# Minibinder variants against a Micromonospora coxensis DUF5919 protein

Target, a DUF5919 domain-containing protein (possibly a single domain of it): MAELQQRIREGVDVRFLVLNPRSPHVEATAREFMISTVQLREENRLHLRSLIDLRDFSLACEAGSARPGSVAIRLYDAPPRMRSYSFDQPDGTSFFVPYLNRSPSRPLPVFEARNDAAVAQRYLAAIENLWSAPDTVTAEAFLAQDPSYL

Starting binder, 72 residues: KKKIFLFLPPKRHKDPDDFEDSDDIEKFLNGDVDPDVKKSRKLFAKLFYFFFFGIDSEDFDRFRNLEVIRVN

Here is the predicted structure of the unmutated complex.
Amino acid sequence: MAELQQRIREGVDVRFLVLNPRSPHVEATAREFMISTVQLREENRLHLRSLIDLRDFSLACEAGSARPGSVAIRLYDAPPRMRSYSFDQPDGTSFFVPYLNRSPSRPLPVFEARNDAAVAQRYLAAIENLWSAPDTVTAEAFLAQDPSYL
Amino acid sequence: KKKIFLFLPPKRHKDPDDFEDSDDIEKFLNGDVDPDVKKSRKLFAKLFYFFFFGIDSEDFDRFRNLEVIRVN
């Protein structure tokens, strides 16, 4: 987290895309990860808490007349199929980590690609589509509907 | 302007005792790559271990279930 805070101080914009805790796909995902739905919902809550803390850090920097990067958080409503870590767009490097069915304790393959590689562009475009999907909501909209969630 | 996009797992952590030791993460972090890739690899490893395993530490001497494959 300290490294993300430093990138934000430097003016780097950060976007987070996470599964909506109210999504019907939470139960199916818990089954794929071989964990309880309660456990998965609790872990999703902790993730969102950490992301909100990072957004609050950015807002505090801005209030102090710094020019930080922004932090945007969205909650998607689709089956989770992968995770990715994309750095220094439009240049730089991405790491794509697909989910494997019923293999949660096995080595996870991580695919490293330059952002301008054709394979990276295809995955990044799909993730952008999910970010912009009608069912994807901002963290602000989600918390307005469920103020006691955190 | 540079940007970071993190598509995160729905699950934060897993019991570390379920994983086998590997030196692959050390080889990955110390690989002969351009400096910008090396910096991104280090940041990726820290974020992956934080969001997947709940480890908020620079100490990840015990390797965790990763196999990194470069794609052109």

In the starting model, the binder's first strand paired with target segments Asp13–Leu17 and Ser84–Gln89, and the following loop reached target Phe33. Its second helix lay across target Tyr85, Phe87 and Phe95, while its second strand ran alongside target Val110–Glu112.

All structures and binding effects here were computed, and none was tested experimentally. Each variant was compared with the working design, meaning the best one up to that point. Swaps always refer to binder positions.

## 1. D56T

Swapping in D56T gave a binder predicted to bind much like the working design. Binder Asp56, in a loop, had only grazed target Met1, and threonine made no lasting contact. The charge seemed to matter little here, and the swap was not kept.

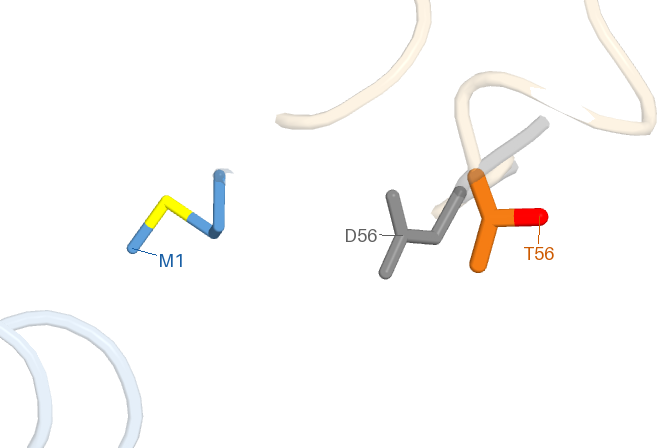
D56T near target Met1, with the old side chain in gray, the new one in orange and target residues in blue. Throughout, dashed lines are the polar contacts of just the one model drawn; a bond that most other predictions lack is treated as absent in the text.

## 2. F5L and E67M

With F5L and E67M in place, the binder was predicted to bind worse. In the first strand, Phe5 had rested against target Arg15, Leu17, Ile127 and Trp131 and made a backbone hydrogen bond with Ser86. Leucine lost these contacts and met target Phe16 and Tyr85 instead. In the second strand, Met67 retained the backbone bond to target Val110 and added contacts with Pro107–Pro109. Either swap could have been responsible, and both were dropped.

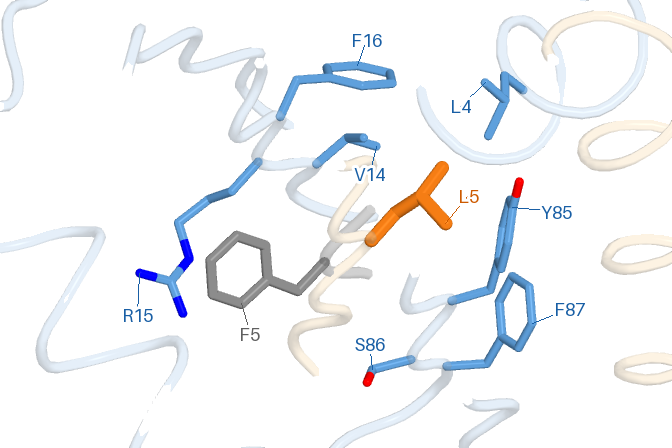
F5L among target residues including Arg15, Phe16, Tyr85 and Ser86.

## 3. R12N and F44L

R12N and F44L made for a far poorer binder in the prediction. Loop residue Arg12 had touched target His47, while Phe44, in the second helix, had sat among target Tyr85, Phe87, Phe95, Val97 and Val110. Leucine might fill that aromatic-rich hollow less well, but the variant could not be placed reliably on the target. Neither swap was kept.

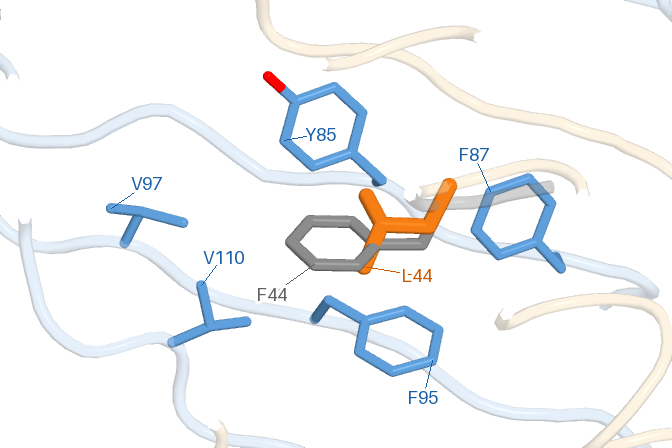
F44L with target Tyr85, Phe87, Phe95, Val97 and Val110.

## 4. K14I and F44L

Owing to K14I and F44L, the modeled complex weakened. Loop residue Lys14 had contacted target Ser105, and again no trustworthy binding arrangement emerged. Two setbacks sharing F44L cast suspicion on the loss of that ring, although the swap was never tried alone. The pair was discarded.

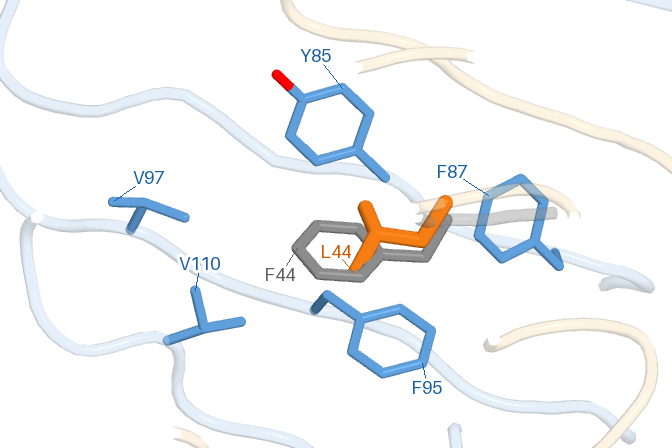
F44L beside target Tyr85, Phe87, Phe95, Val97 and Val110.

## 5. I69E

With I69E, the binder's predicted hold loosened. Like isoleucine, glutamate at this second-strand position made backbone bonds with target Val110 and Glu112 and touched Phe111. The contacts therefore did not explain the loss, though a charge beside a phenyl ring, replacing a good strand-forming residue, may have been costly. Ile69 stayed.

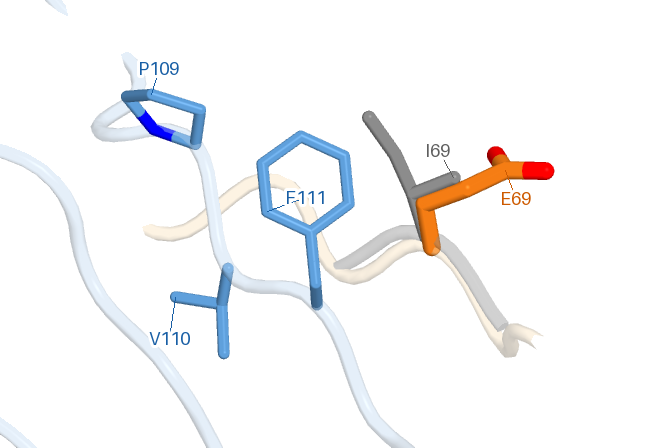
I69E alongside target Pro109, Val110 and Phe111.

## 6. F28K

Swapping in F28K left a far weaker binder by prediction. Phe28, in the first helix, had leaned against target Phe95, and the lysine variant had no dependable placement. A charged, flexible chain probably substituted poorly for the ring, either at the interface or within the binder's own fold. Phe28 was retained.

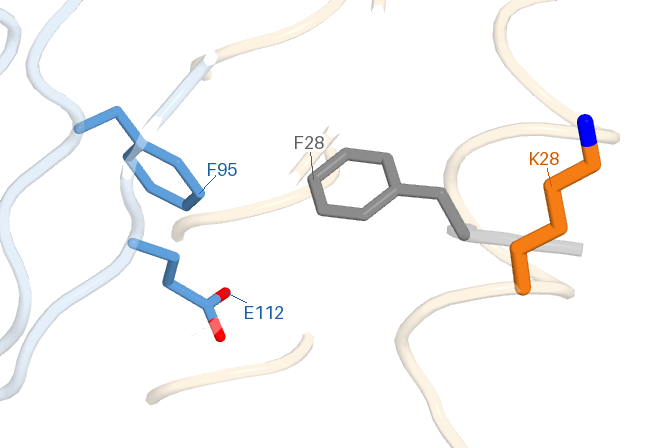
F28K near target Phe95 and Glu112.

## 7. E67Y

With E67Y in place, the binder was expected to bind worse. Tyrosine preserved the second strand's backbone bond to target Val110, added another to Leu108 and lay against Pro109. These apparent gains left the decline unexplained, and the swap was dropped.

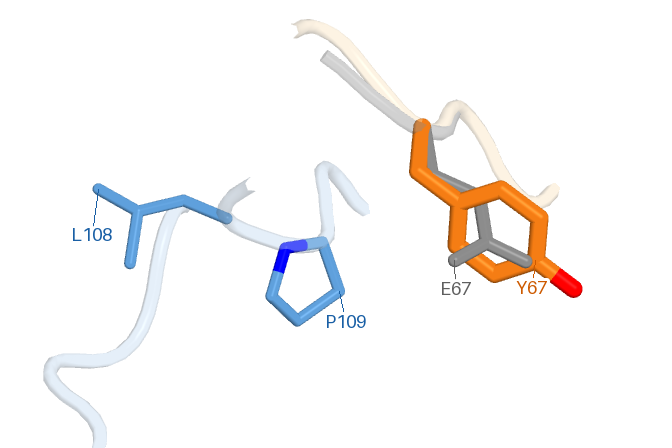
E67Y next to target Leu108 and Pro109.

## 8. P10A and R12A

P10A and R12A gave a binder predicted to be on par with the working design. Pro10 had nestled among target Leu19, Thr29, Phe33, Pro80 and Tyr99, whereas Ala10 made a backbone hydrogen bond to Arg83. Ala12 touched target Phe33 in place of arginine's contact with His47. The loop apparently could rearrange around smaller side chains. Neither swap was carried forward.

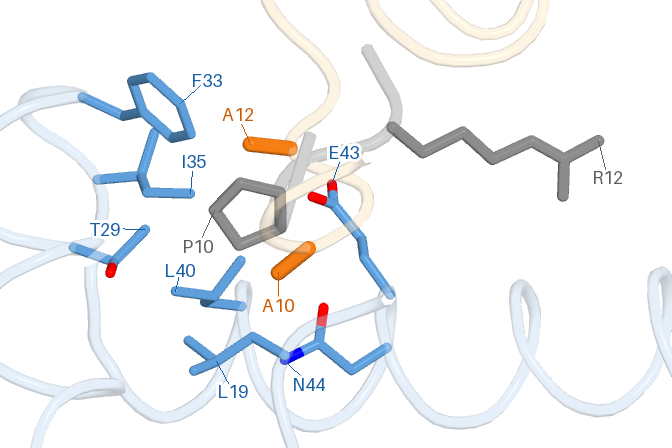
P10A and R12A with target residues including Leu19, Thr29, Phe33 and Glu43.

## 9. E67M

Owing to E67M alone, the computed complex weakened. Methionine again touched target Pro107 and Pro109 and made backbone bonds with Leu108 and Val110. As with tyrosine, added contacts brought no benefit, suggesting that glutamate's charge or polarity suited this position. The result also meant that variant 2 could not establish a cost for F5L. Glu67 stayed.

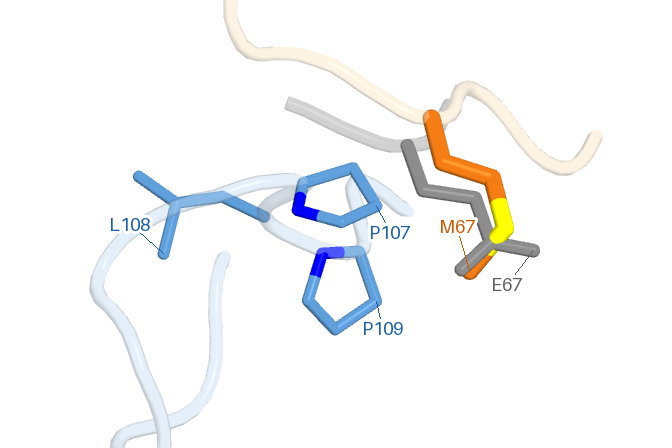
E67M against target Pro107, Leu108 and Pro109.

## 10. F5Y

With F5Y, the predicted hold was essentially unchanged. Tyrosine kept the backbone bond to target Ser86 and the contact with Arg15, but exchanged Leu17, Ile127 and Trp131 for Gln89. The more polar ring seemed to find an equally acceptable position. The swap was not adopted.

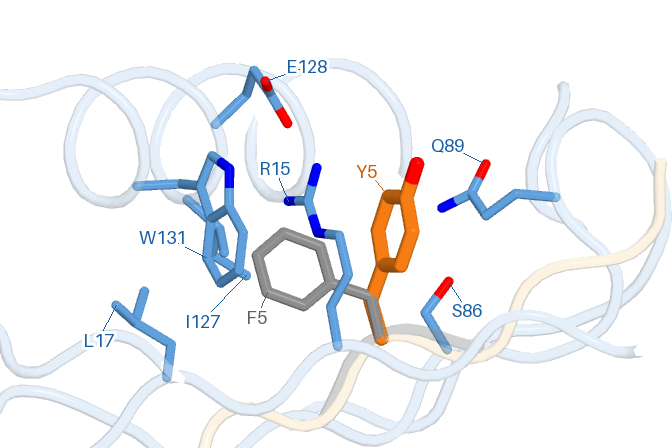
F5Y with target residues including Arg15, Ser86, Gln89 and Trp131.

## 11. P10V and N65I

Swapping in P10V and N65I left predicted binding about level with the working design. Val10 stayed against target Leu19, Phe33 and Pro80, lost Thr29 and made a backbone hydrogen bond to Tyr99. In another loop, Ile65 lost asparagine's contact with target Pro107, which binder Leu66 picked up. The effects may have been small or offsetting, and neither swap was kept.

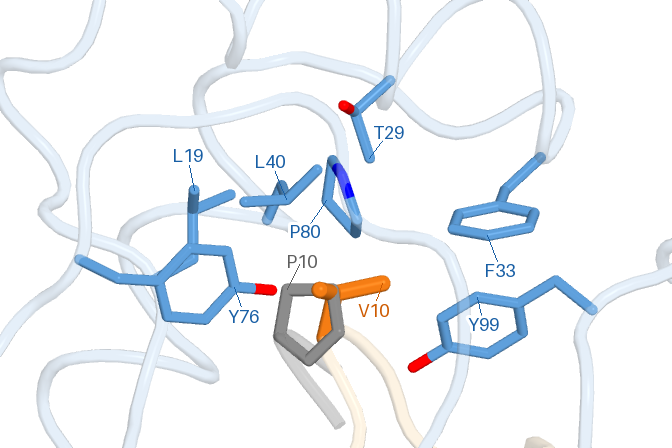
P10V among target residues including Leu19, Phe33, Pro80 and Tyr99.

## 12. F28Y and L47S

With F28Y and L47S in place, the binder was predicted to bind far worse. Phe28 had contacted target Phe95, and Leu47, in the second helix, had fitted between target Leu4, Tyr85 and Phe87. Serine would leave that greasy space underfilled, and tyrosine would bring a hydroxyl to position 28. The variant could not be docked with confidence, and the two effects were inseparable. Both swaps were dropped.

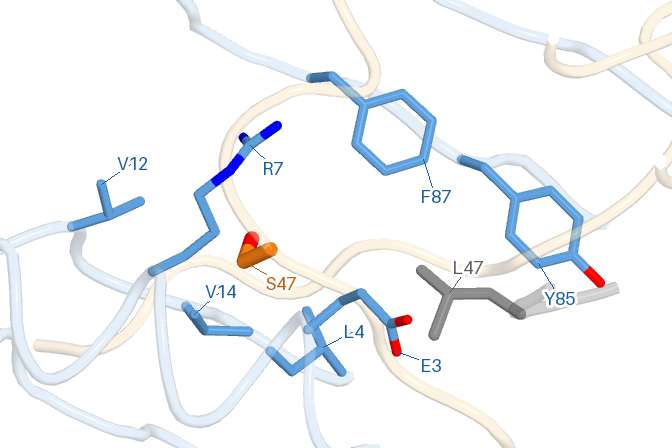
L47S laid onto the earlier design's pose, near target residues including Leu4, Tyr85 and Phe87.

## 13. F53Y

F53Y yielded a binder predicted to be better than the working design. Phe53, in the second helix, had no persistent target contact, while tyrosine just reached target Pro107. Elsewhere, binder Leu43 gained target Arg7 and binder Pro10 lost target Leu19. Tyrosine's extra reach and polarity may have suited the interface rim, although so light a touch hardly explained the gain. F53Y entered the working design.

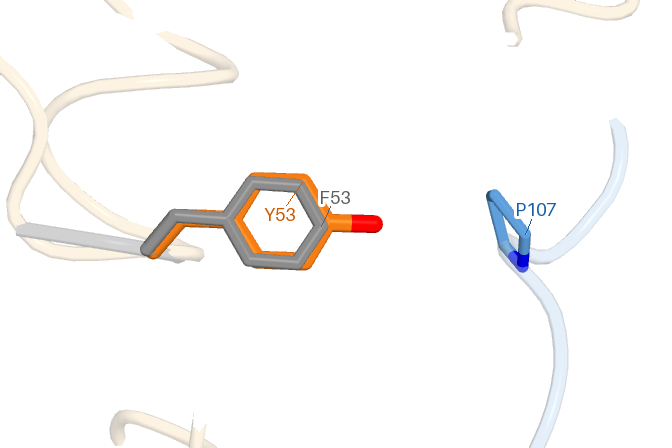
F53Y beside target Pro107.

## 14. P10V

Owing to P10V, the modeled complex strengthened. Valine kept proline's contacts with target Thr29, Phe33 and Pro80, gave up Leu40 and made a backbone hydrogen bond to Tyr99. Nearby, binder Arg12 gained a backbone bond to target Glu43. Valine may have freed the loop's backbone while preserving the nonpolar bulk that alanine lacked. Its neutral showing in variant 11 could have reflected N65I or the absence of Tyr53. P10V was carried forward.

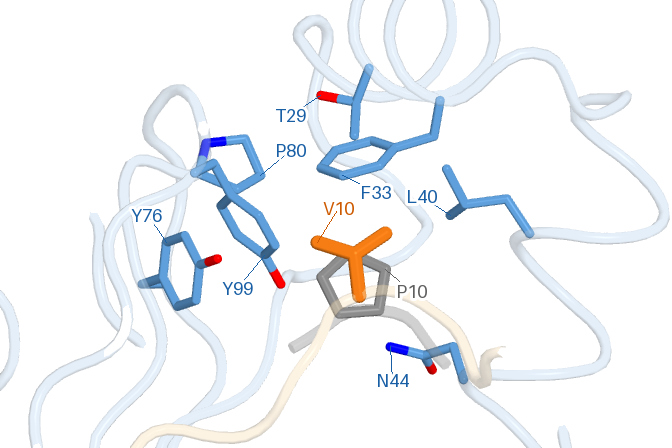
P10V with target residues including Thr29, Phe33, Pro80 and Tyr99.

## 15. R70I

With R70I, the predicted hold loosened sharply. Arg70, in the second strand, had formed a salt bridge with target Glu112. Isoleucine still touched that residue but could not pair with its charge, the likeliest reason for the loss. Contacts gained elsewhere did not compensate, and Arg70 stayed.

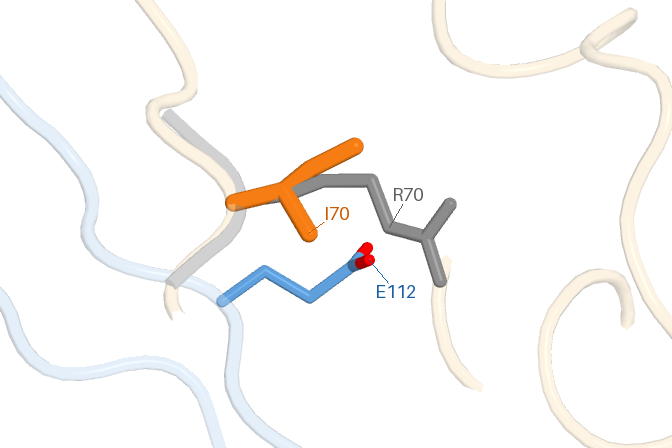
R70I next to target Glu112.

## 16. K1R and F48N

Swapping in K1R and F48N produced a stronger binder in the prediction. At the N-terminus, arginine kept lysine's salt bridge with target Asp13 and added hydrogen bonds to the backbones of Gly11, Arg67 and Pro68, as suits its broad guanidinium group. In the second helix, Phe48 had rested on target Tyr85, whereas asparagine hydrogen-bonded to both Arg83 and Tyr85. Either swap or both could have helped, and both joined the working design.

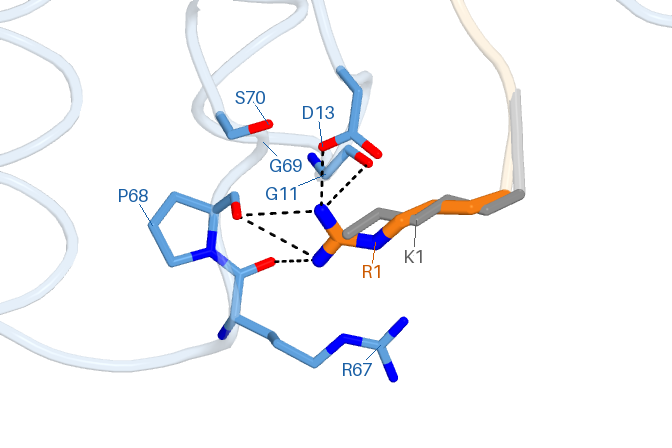
K1R among target residues including Gly11, Asp13, Arg67 and Pro68.

## 17. D18K and Y53F

With D18K and Y53F in place, the binder was expected to bind worse. Loop residue Asp18 had brushed target Ser105 and Tyr53 had lain against Pro107, but neither replacement held a contact. The decline agreed with tyrosine's advantage in variant 13, although the charge reversal might also have contributed. Both swaps were dropped.

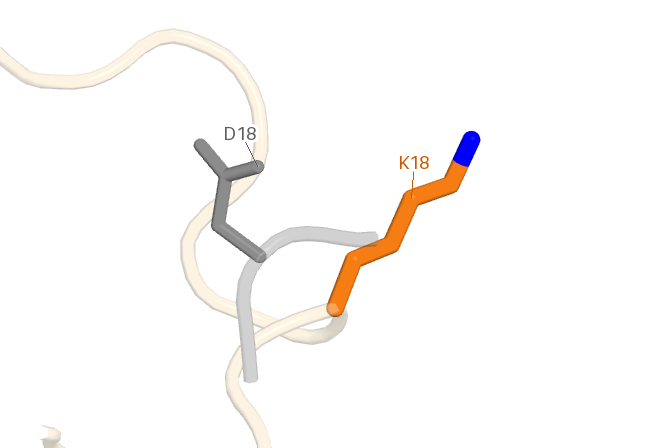
D18K, with the old binder laid onto the new pose and no target residue close enough to be drawn.

## 18. F52E

F52E made for a poorer predicted binder than the working design. Phe52, in the second helix, had lain against target Arg83, and glutamate formed a salt bridge with it. However, binder Asn48 lost its hydrogen bond to target Tyr85, among other shifts. The new charge pair probably did not repay the loss of the ring and the cost of shedding water. Phe52 stayed.

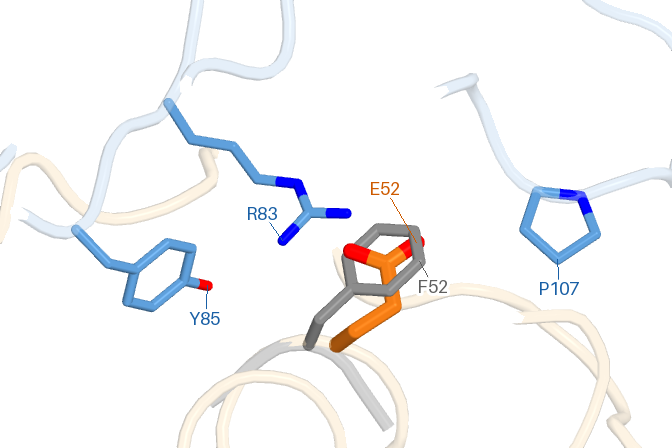
F52E with target Arg83, Tyr85 and Pro107.

## The final design

The best design was variant 16, carrying K1R, P10V, F48N and F53Y. It was predicted to bind far better than the start, with a confidently modeled interface.

Final binder: RKKIFLFLPVKRHKDPDDFEDSDDIEKFLNGDVDPDVKKSRKLFAKLNYFFFYGIDSEDFDRFRNLEVIRVN

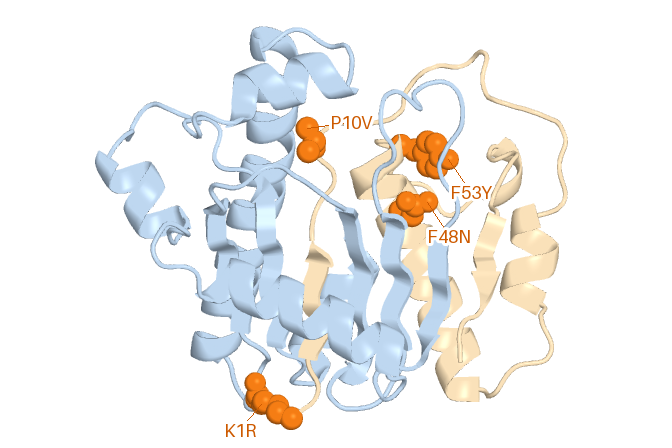
The whole final complex, with the target in pale blue, the binder in pale orange and side chains that differ from the start as orange spheres.

## What the target wanted from a binder

The predictions favored backbone pairing through both binder strands, supported by hydrophobic side chains. Binder Ile4, Phe5, Leu6 and Phe7 anchored the first strand, with tyrosine tolerated at position 5. Phe28, Phe44 and Leu47 covered the patch around target Tyr85, Phe87 and Phe95. Every variant altering those three positions fared worse, though only position 28 was changed alone.

Along the second strand, the models preferred Glu67, a nonpolar Ile69 beside target Phe111 and a positive Arg70 opposite target Glu112. Elsewhere they favored valine at binder position 10 near target Phe33, an aromatic ring at 52 against target Arg83 and tyrosine at 53 near target Pro107. Binder Arg1 and Asn48, supported only as a pair, supplied hydrogen bonds around target Gly11 and Tyr85 respectively.

The changes to avoid, by these predictions, were putting a charge at positions 28, 52 or 69, removing the charge at 70, and replacing Glu67 with a large, less polar residue. Extra contacts or a new salt bridge did not by themselves improve predicted binding.